The binder in this study covers a patch of a DUF1659 domain-containing protein from Bacillota, where one face of a helix lies beside β-strands and a short loop. The binder is a nanobody, a single antibody domain with three variable loops (CDR1 to CDR3) on a conserved framework. All structures and binding changes described here are computed predictions, not observations.

Target: MKTVEKVKLKVSFTINDGEKNVNKSKTYSSINSSASDENLKKAGDAVLTLIEGNNKNVYRIEEAILD

Starting binder: QVQLQESGGGLVQPGGSLRLSCAASGSTSSIYLMGWYRQAPGKQRELVAAIDSGGLILYADSVKGRFTISRDNAKNTVYLQMNSLKPEDTAVYYCTAVGKRYRKPYWGQGTQVTVSS

Co-folded model of the target and the binder:
């Protein structure tokens, strides 16, 4: 059993700097630690529409106490 | 079409507070996420806070604990309460919205926030 204490949304993307592809990421803290994977994916996709780039991915990052 | 109108920017001393408002009009029932971006001179723009239609709230680490995003669904308005302001918070703040069916975001014209003695 685990107790989730912190949830972050991470988005990753690739940009071309004129010579090569560069991988980038941004991490955001979620105030609601009970957010579902589906809700985080939808929010991450929306955030990614605001970011220029290719190869976009959405990640859930958890910090949890193991009981 | 969605139009976004920001207000509430200005000049404030360090440690002070400001409240930004963003009113959405037009086809607002299609909005999935609203949020606030900022861009300081010579820097890349960054998302500072967002709230989605289900009430999920996101903050950049640099503002968590100091900024609070909230929404009034009846007015289609999103607020950003900015407390404990620092000179590093100086930027143009843009309201943004992302629709459920549109992949292209909507942007407001921006409001200047200046934190200086």

Residues are numbered sequentially along each chain, not by an antibody scheme. At the start, binder Y32, L33 and V98 rest on the target helix around A46, while Y37, T96, V98, P105 and W107 gather around target L50. In CDR2, binder I57 and Y59 form backbone hydrogen bonds with target I31 and S29, and L58 lies against target L9, Y28 and S30. Each variant is made from the current lead, the best design so far, and compared with it.

Y32S/V98I yields a binder predicted to grip the target less firmly than the starting design. Serine cannot span target K42 and A46 as the tyrosine ring does, and isoleucine adds bulk where valine meets A46 and L50. Either could be responsible, and the variant has no reliable pose to inspect.

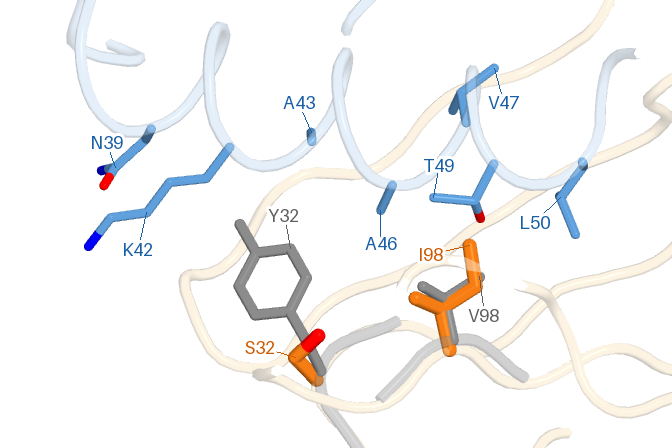
Y32S/V98I laid onto the earlier pose near target K42, A46 and L50, with old side chains gray, new ones orange and target residues blue. In every panel, a dashed line is a polar contact in that particular model; the text counts only contacts that most of the models share.

For V98G/R103Y, predicted binding is weaker than the current lead's. Binder R103 only grazes target T49, whereas glycine at 98 removes a side chain that covers A46 and L50. Lost nonpolar packing is a plausible cause, though the variant's placement is uncertain.

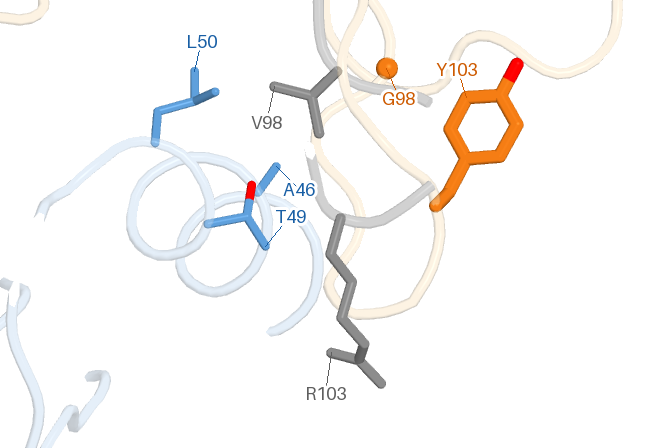
V98G/R103Y with target A46, T49 and L50.

The binder bearing Y102L/R103K is predicted to stick better, and becomes the current lead. The tyrosine makes no steady contact, but leucine settles against target D45 and A46. Lysine skims T49 just as arginine does. The added helix contact probably explains the gain, although the two replacements are not tested separately.

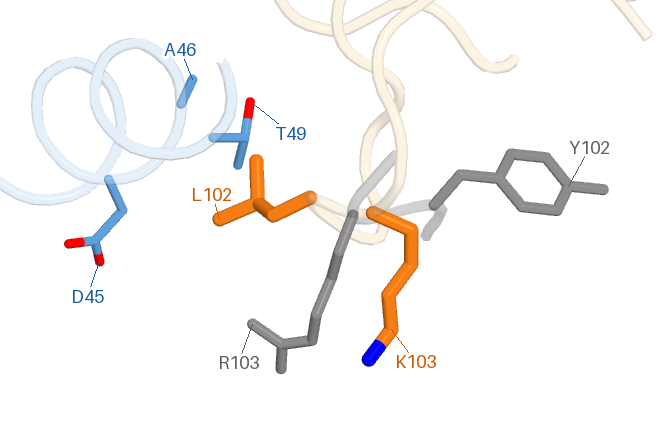
Y102L/R103K near target D45, A46 and T49, with the old binder laid onto the new pose.

Y32K/L58V gives a far looser predicted grip. In the current lead, binder Y32 lies across target K42, A43 and A46 and hydrogen-bonds to the A43 backbone. Lysine would put a positive charge near K42, while valine shortens the reach toward L9, Y28 and S30. No dependable pose emerges to check either idea.

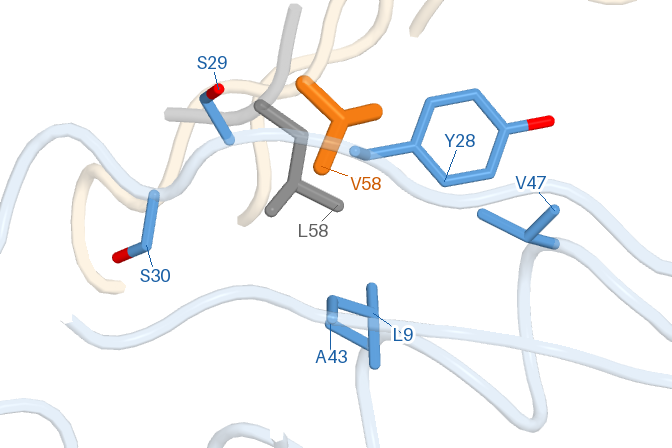
L58V with target L9, Y28 and S30.

With Y32E/L33W, computed binding is much weaker. Glutamate might seem a natural partner for target K42, but it gives up the ring's broad contact, and tryptophan may crowd A46 where leucine fits. The model cannot place this variant with confidence.

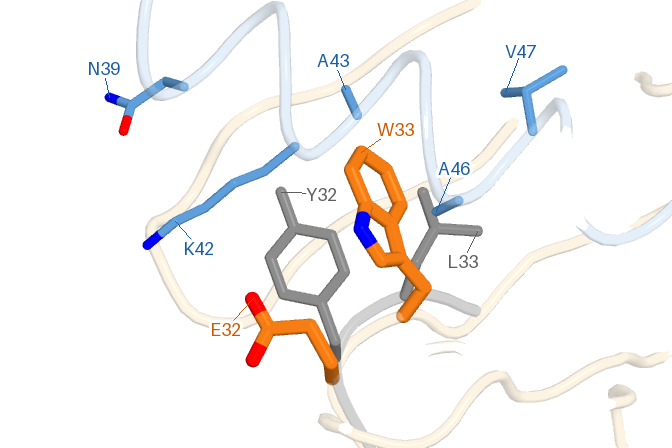
Y32E/L33W with target K42, A43 and A46.

The L58W/Y59D binder is expected to stick far worse. Tryptophan keeps target L9 and Y28 and reaches A43 and V47, but leaves S30. Aspartate forms a salt bridge and a backbone hydrogen bond with target K26, replacing the backbone pairing with S29. Binder I57 also loses its packing against I31, and D61 its hydrogen bond to S29. CDR2 appears to have shifted along the strand, at a cost the new contacts do not repay.

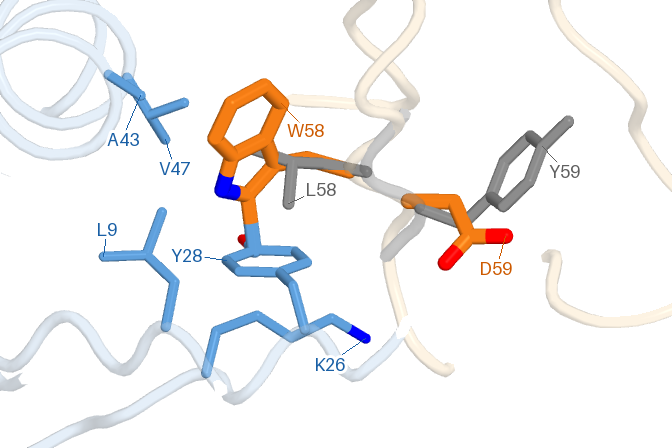
L58W/Y59D near target L9, K26 and Y28, with the old binder laid onto the new pose.

D52G/L102F yields a binder predicted to hold much less firmly. Glycine loses the aspartate's faint contact with target A43, while phenylalanine adds K42 to the leucine's contacts. Elsewhere, binder Y59 loses both S29 and I31, and L58 loses S30. Again, new contacts on the helix seem not to make up for a disturbed strand pairing.

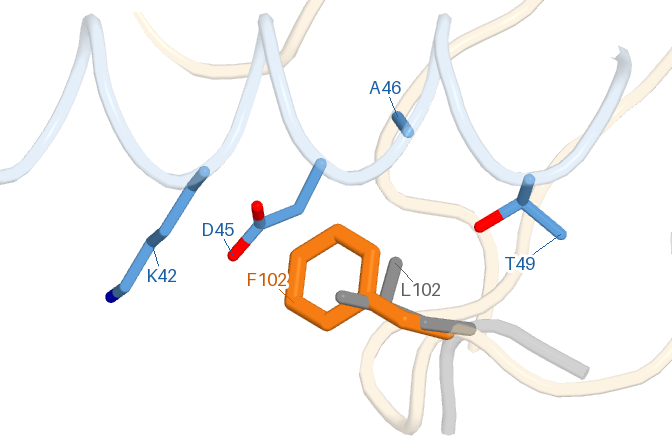
L102F with target K42, D45 and A46.

For L58A/V98I, predicted binding falls far below the current lead's, with no trustworthy pose. Alanine is too short to fill the leucine's place among target L9, Y28 and S30. V98I also appears in the milder Y32S/V98I loss, which points tentatively to a heavy cost for trimming position 58.

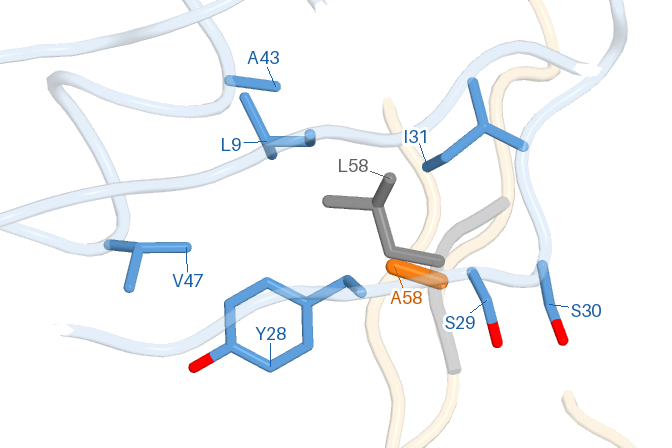
L58A with target L9, Y28 and S30.

The binder bearing D52N/P105A sticks better in the model and takes over as the current lead. Asparagine brushes target A43 as aspartate does, and alanine trades the proline's packing against L50 for light contact with T49 and L50. Binder L102 gains a backbone hydrogen bond to T49. Removing proline may let CDR3 settle differently, and removing a charge at the interface may also help.

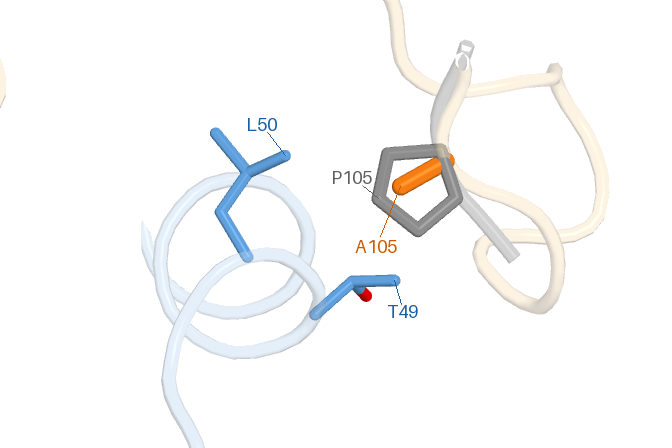
P105A with target T49 and L50.

V98L/L102K gives a far weaker predicted grip, and its pose is unresolved. Binder V98 now sits against target A46, T49 and L50, where leucine may be too long. Lysine at 102 could pair with target D45, but it would also bring charge near K42 and the nonpolar A46.

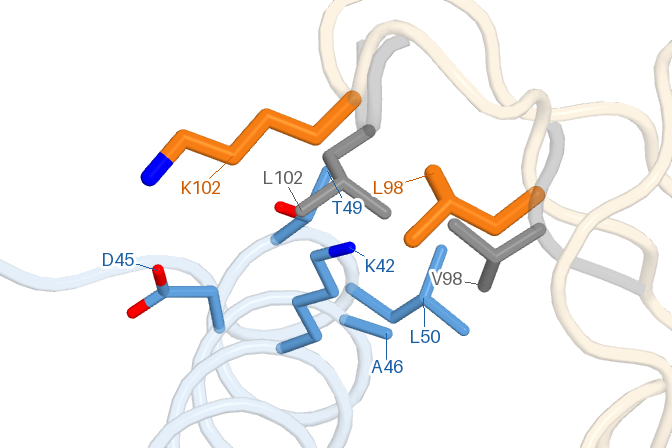
V98L/L102K with target K42, D45, A46, T49 and L50.

With L56F/Y59I, binding is computed to be weaker. Phenylalanine turns the leucine's glancing contacts into packing against target S30, A35, L40 and A43. Isoleucine keeps the backbone pairing with S29 but lacks the tyrosine's contact with I31. Binder L58 also loses S30, and L102 loses D45, so filling one space seems to cost contacts elsewhere.

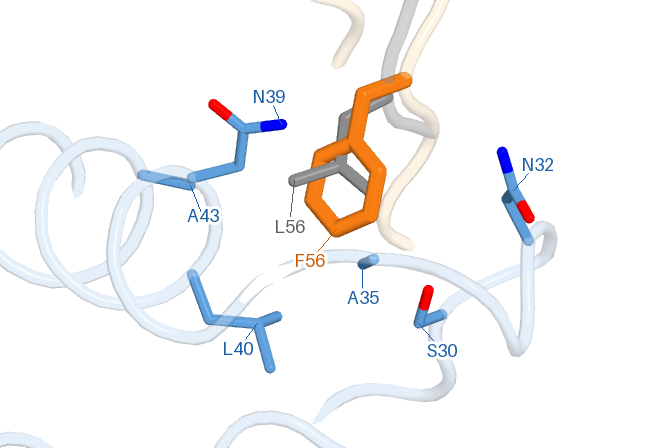
L56F with target S30, A35, L40 and A43.

The L58A/V98R binder is predicted to stick much worse and finds no convincing pose. It strips back the side chain facing target L9 and puts a long, charged one against A46 and L50. Both changes probably undermine nonpolar packing.

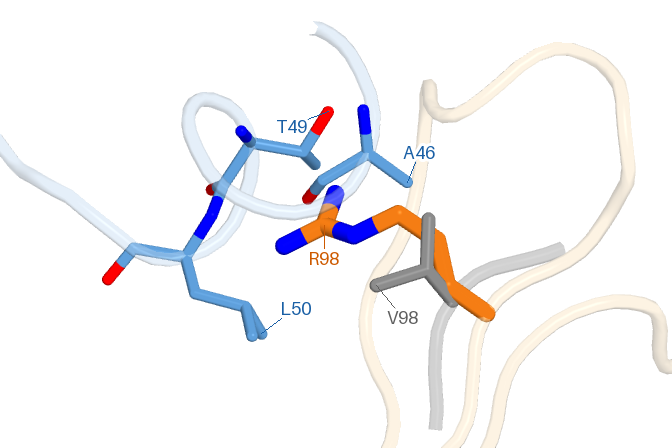
V98R laid onto the earlier pose near target A46, T49 and L50.

I57E/K104Q yields a binder predicted to grip more firmly, and it becomes the current lead. Glutamate keeps the isoleucine's backbone hydrogen bond and packing with target I31, and glutamine grazes T49 as lysine does. Binder N52 gains a hydrogen bond to target N39, while L102 loses D45. The new bond may contribute, but the replaced residues' own contacts do not explain the gain.

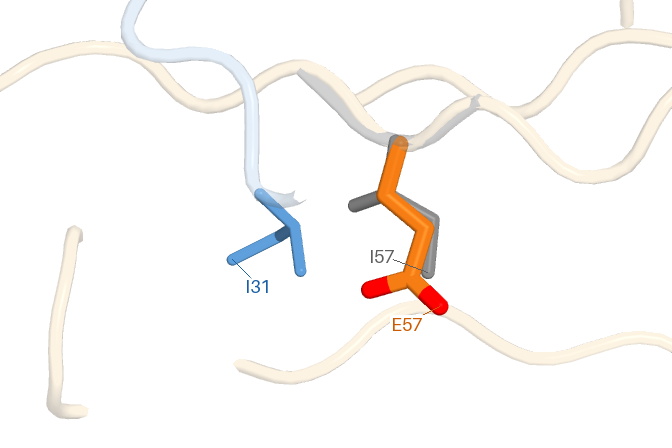
I57E with target I31.

For Y32H/L58V, modelled binding is far weaker. Histidine keeps only target K42, giving up A43, A46 and the hydrogen bond. Valine keeps L9 but not S30, and binder E57 loses its backbone bond to I31. Binder G54 and L56 pick up contacts around N39 and L40, apparently too little to offset losses on both sides of the patch.

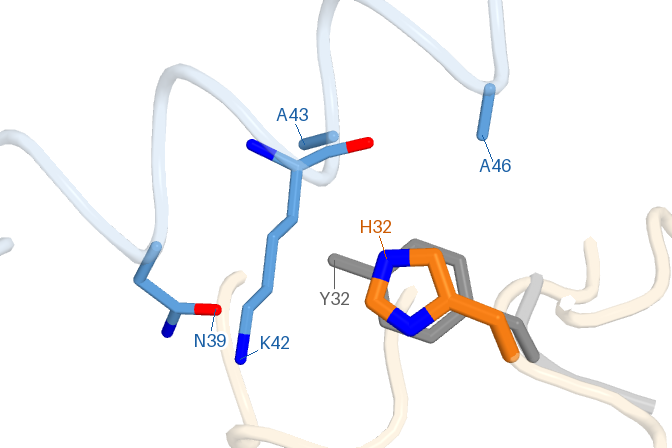
Y32H with target K42, A43 and A46.

The binder bearing L56Y/E57D is expected to stick far worse. Tyrosine packs against the same target residues as phenylalanine at 56. Aspartate hydrogen-bonds to target S30 and N32 but abandons I31, while binder N52 loses N39 and L58 loses S30. Since isoleucine and glutamate both maintain the I31 pairing, its loss is a likelier culprit than negative charge.

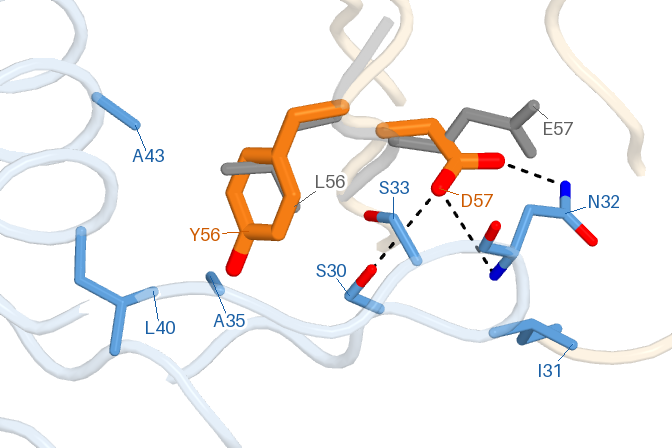
L56Y/E57D with target S30, I31, N32, A35 and L40.

Y32W/L102S gives a much looser predicted hold. Tryptophan, like histidine, keeps only target K42, suggesting that an aromatic ring needs the tyrosine's shape and hydroxyl to suit this site. Serine loses the leucine's contacts with A46 and T49, and binder E57 stops packing against I31.

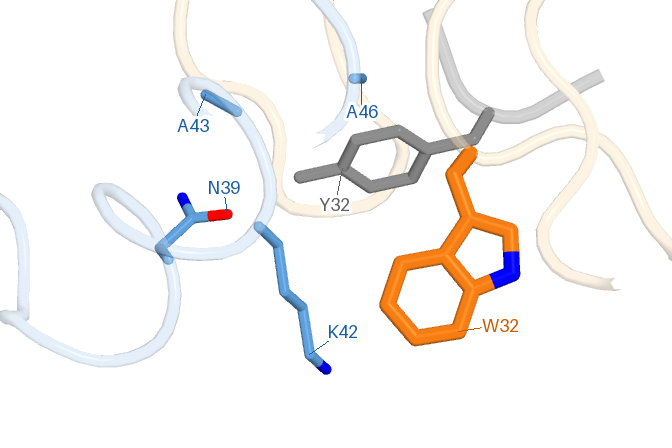
Y32W with target K42, A43 and A46.

With V98H/L102M, computed binding is weaker. Histidine keeps target A46 and L50 but not T49, and methionine rests on T49 without the leucine's A46 contact or backbone hydrogen bond. Binder Y32 and L33 both leave A46, as though the bulkier residue at 98 displaces them along the helix.

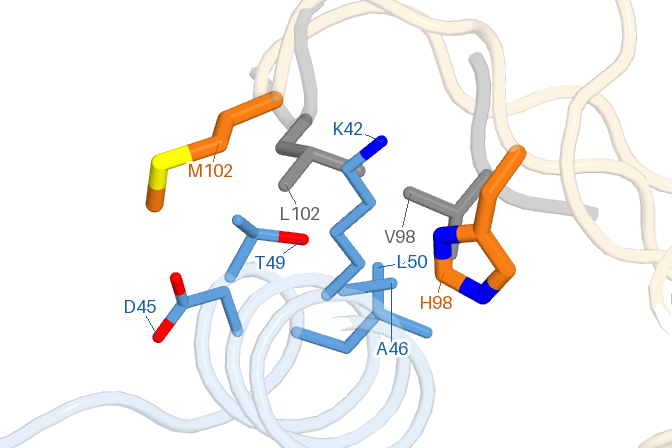
V98H/L102M with target A46, T49 and L50.

The L56V/L102I binder is predicted to stick worse. Valine packs against target N39 alone, and isoleucine makes no steady contact, despite matching leucine in size. Binder Y32 also loses its packing and hydrogen bond at A43. Branching next to the backbone may keep isoleucine from reaching the helix.

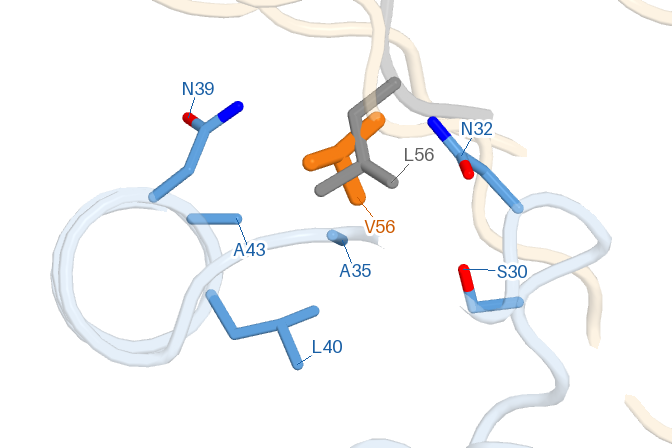
L56V with target N39, L40 and A43.

The best design overall carries D52N/I57E/Y102L/R103K/K104Q/P105A. It is predicted to bind far better than the starting design, with a moderately confident interface.

Final binder: QVQLQESGGGLVQPGGSLRLSCAASGSTSSIYLMGWYRQAPGKQRELVAAINSGGLELYADSVKGRFTISRDNAKNTVYLQMNSLKPEDTAVYYCTAVGKRLKQAYWGQGTQVTVSS

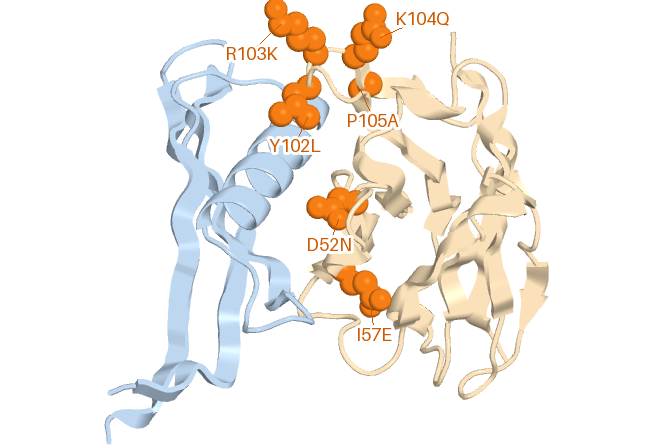
The final complex, with the target pale blue, the binder pale orange and side chains that differ from the start as orange spheres.

On the helix, the predictions favor closely fitted, largely nonpolar side chains: binder Y32 across target K42, A43 and A46, a compact valine at 98, and leucine at 102 against A46. Binder L33 adds cover for A46, and Y37, T96 and W107 surround target L50. Neutral asparagine at 52 offers a hydrogen bond to N39.

Along the strand, they favor backbone pairing of binder 57 and 59 with target I31 and S29. Glutamate or isoleucine serves at 57, with tyrosine at 59 and leucine at 58 against target L9 and S30, while binder D61 forms a salt bridge with K8. Because every replacement comes with a partner, these preferences are inferences. The predictions argue against resizing 32, 58 or 98, putting charge on the helix's nonpolar face, enlarging or trimming 56, and buying new contacts at the expense of the strand pairing.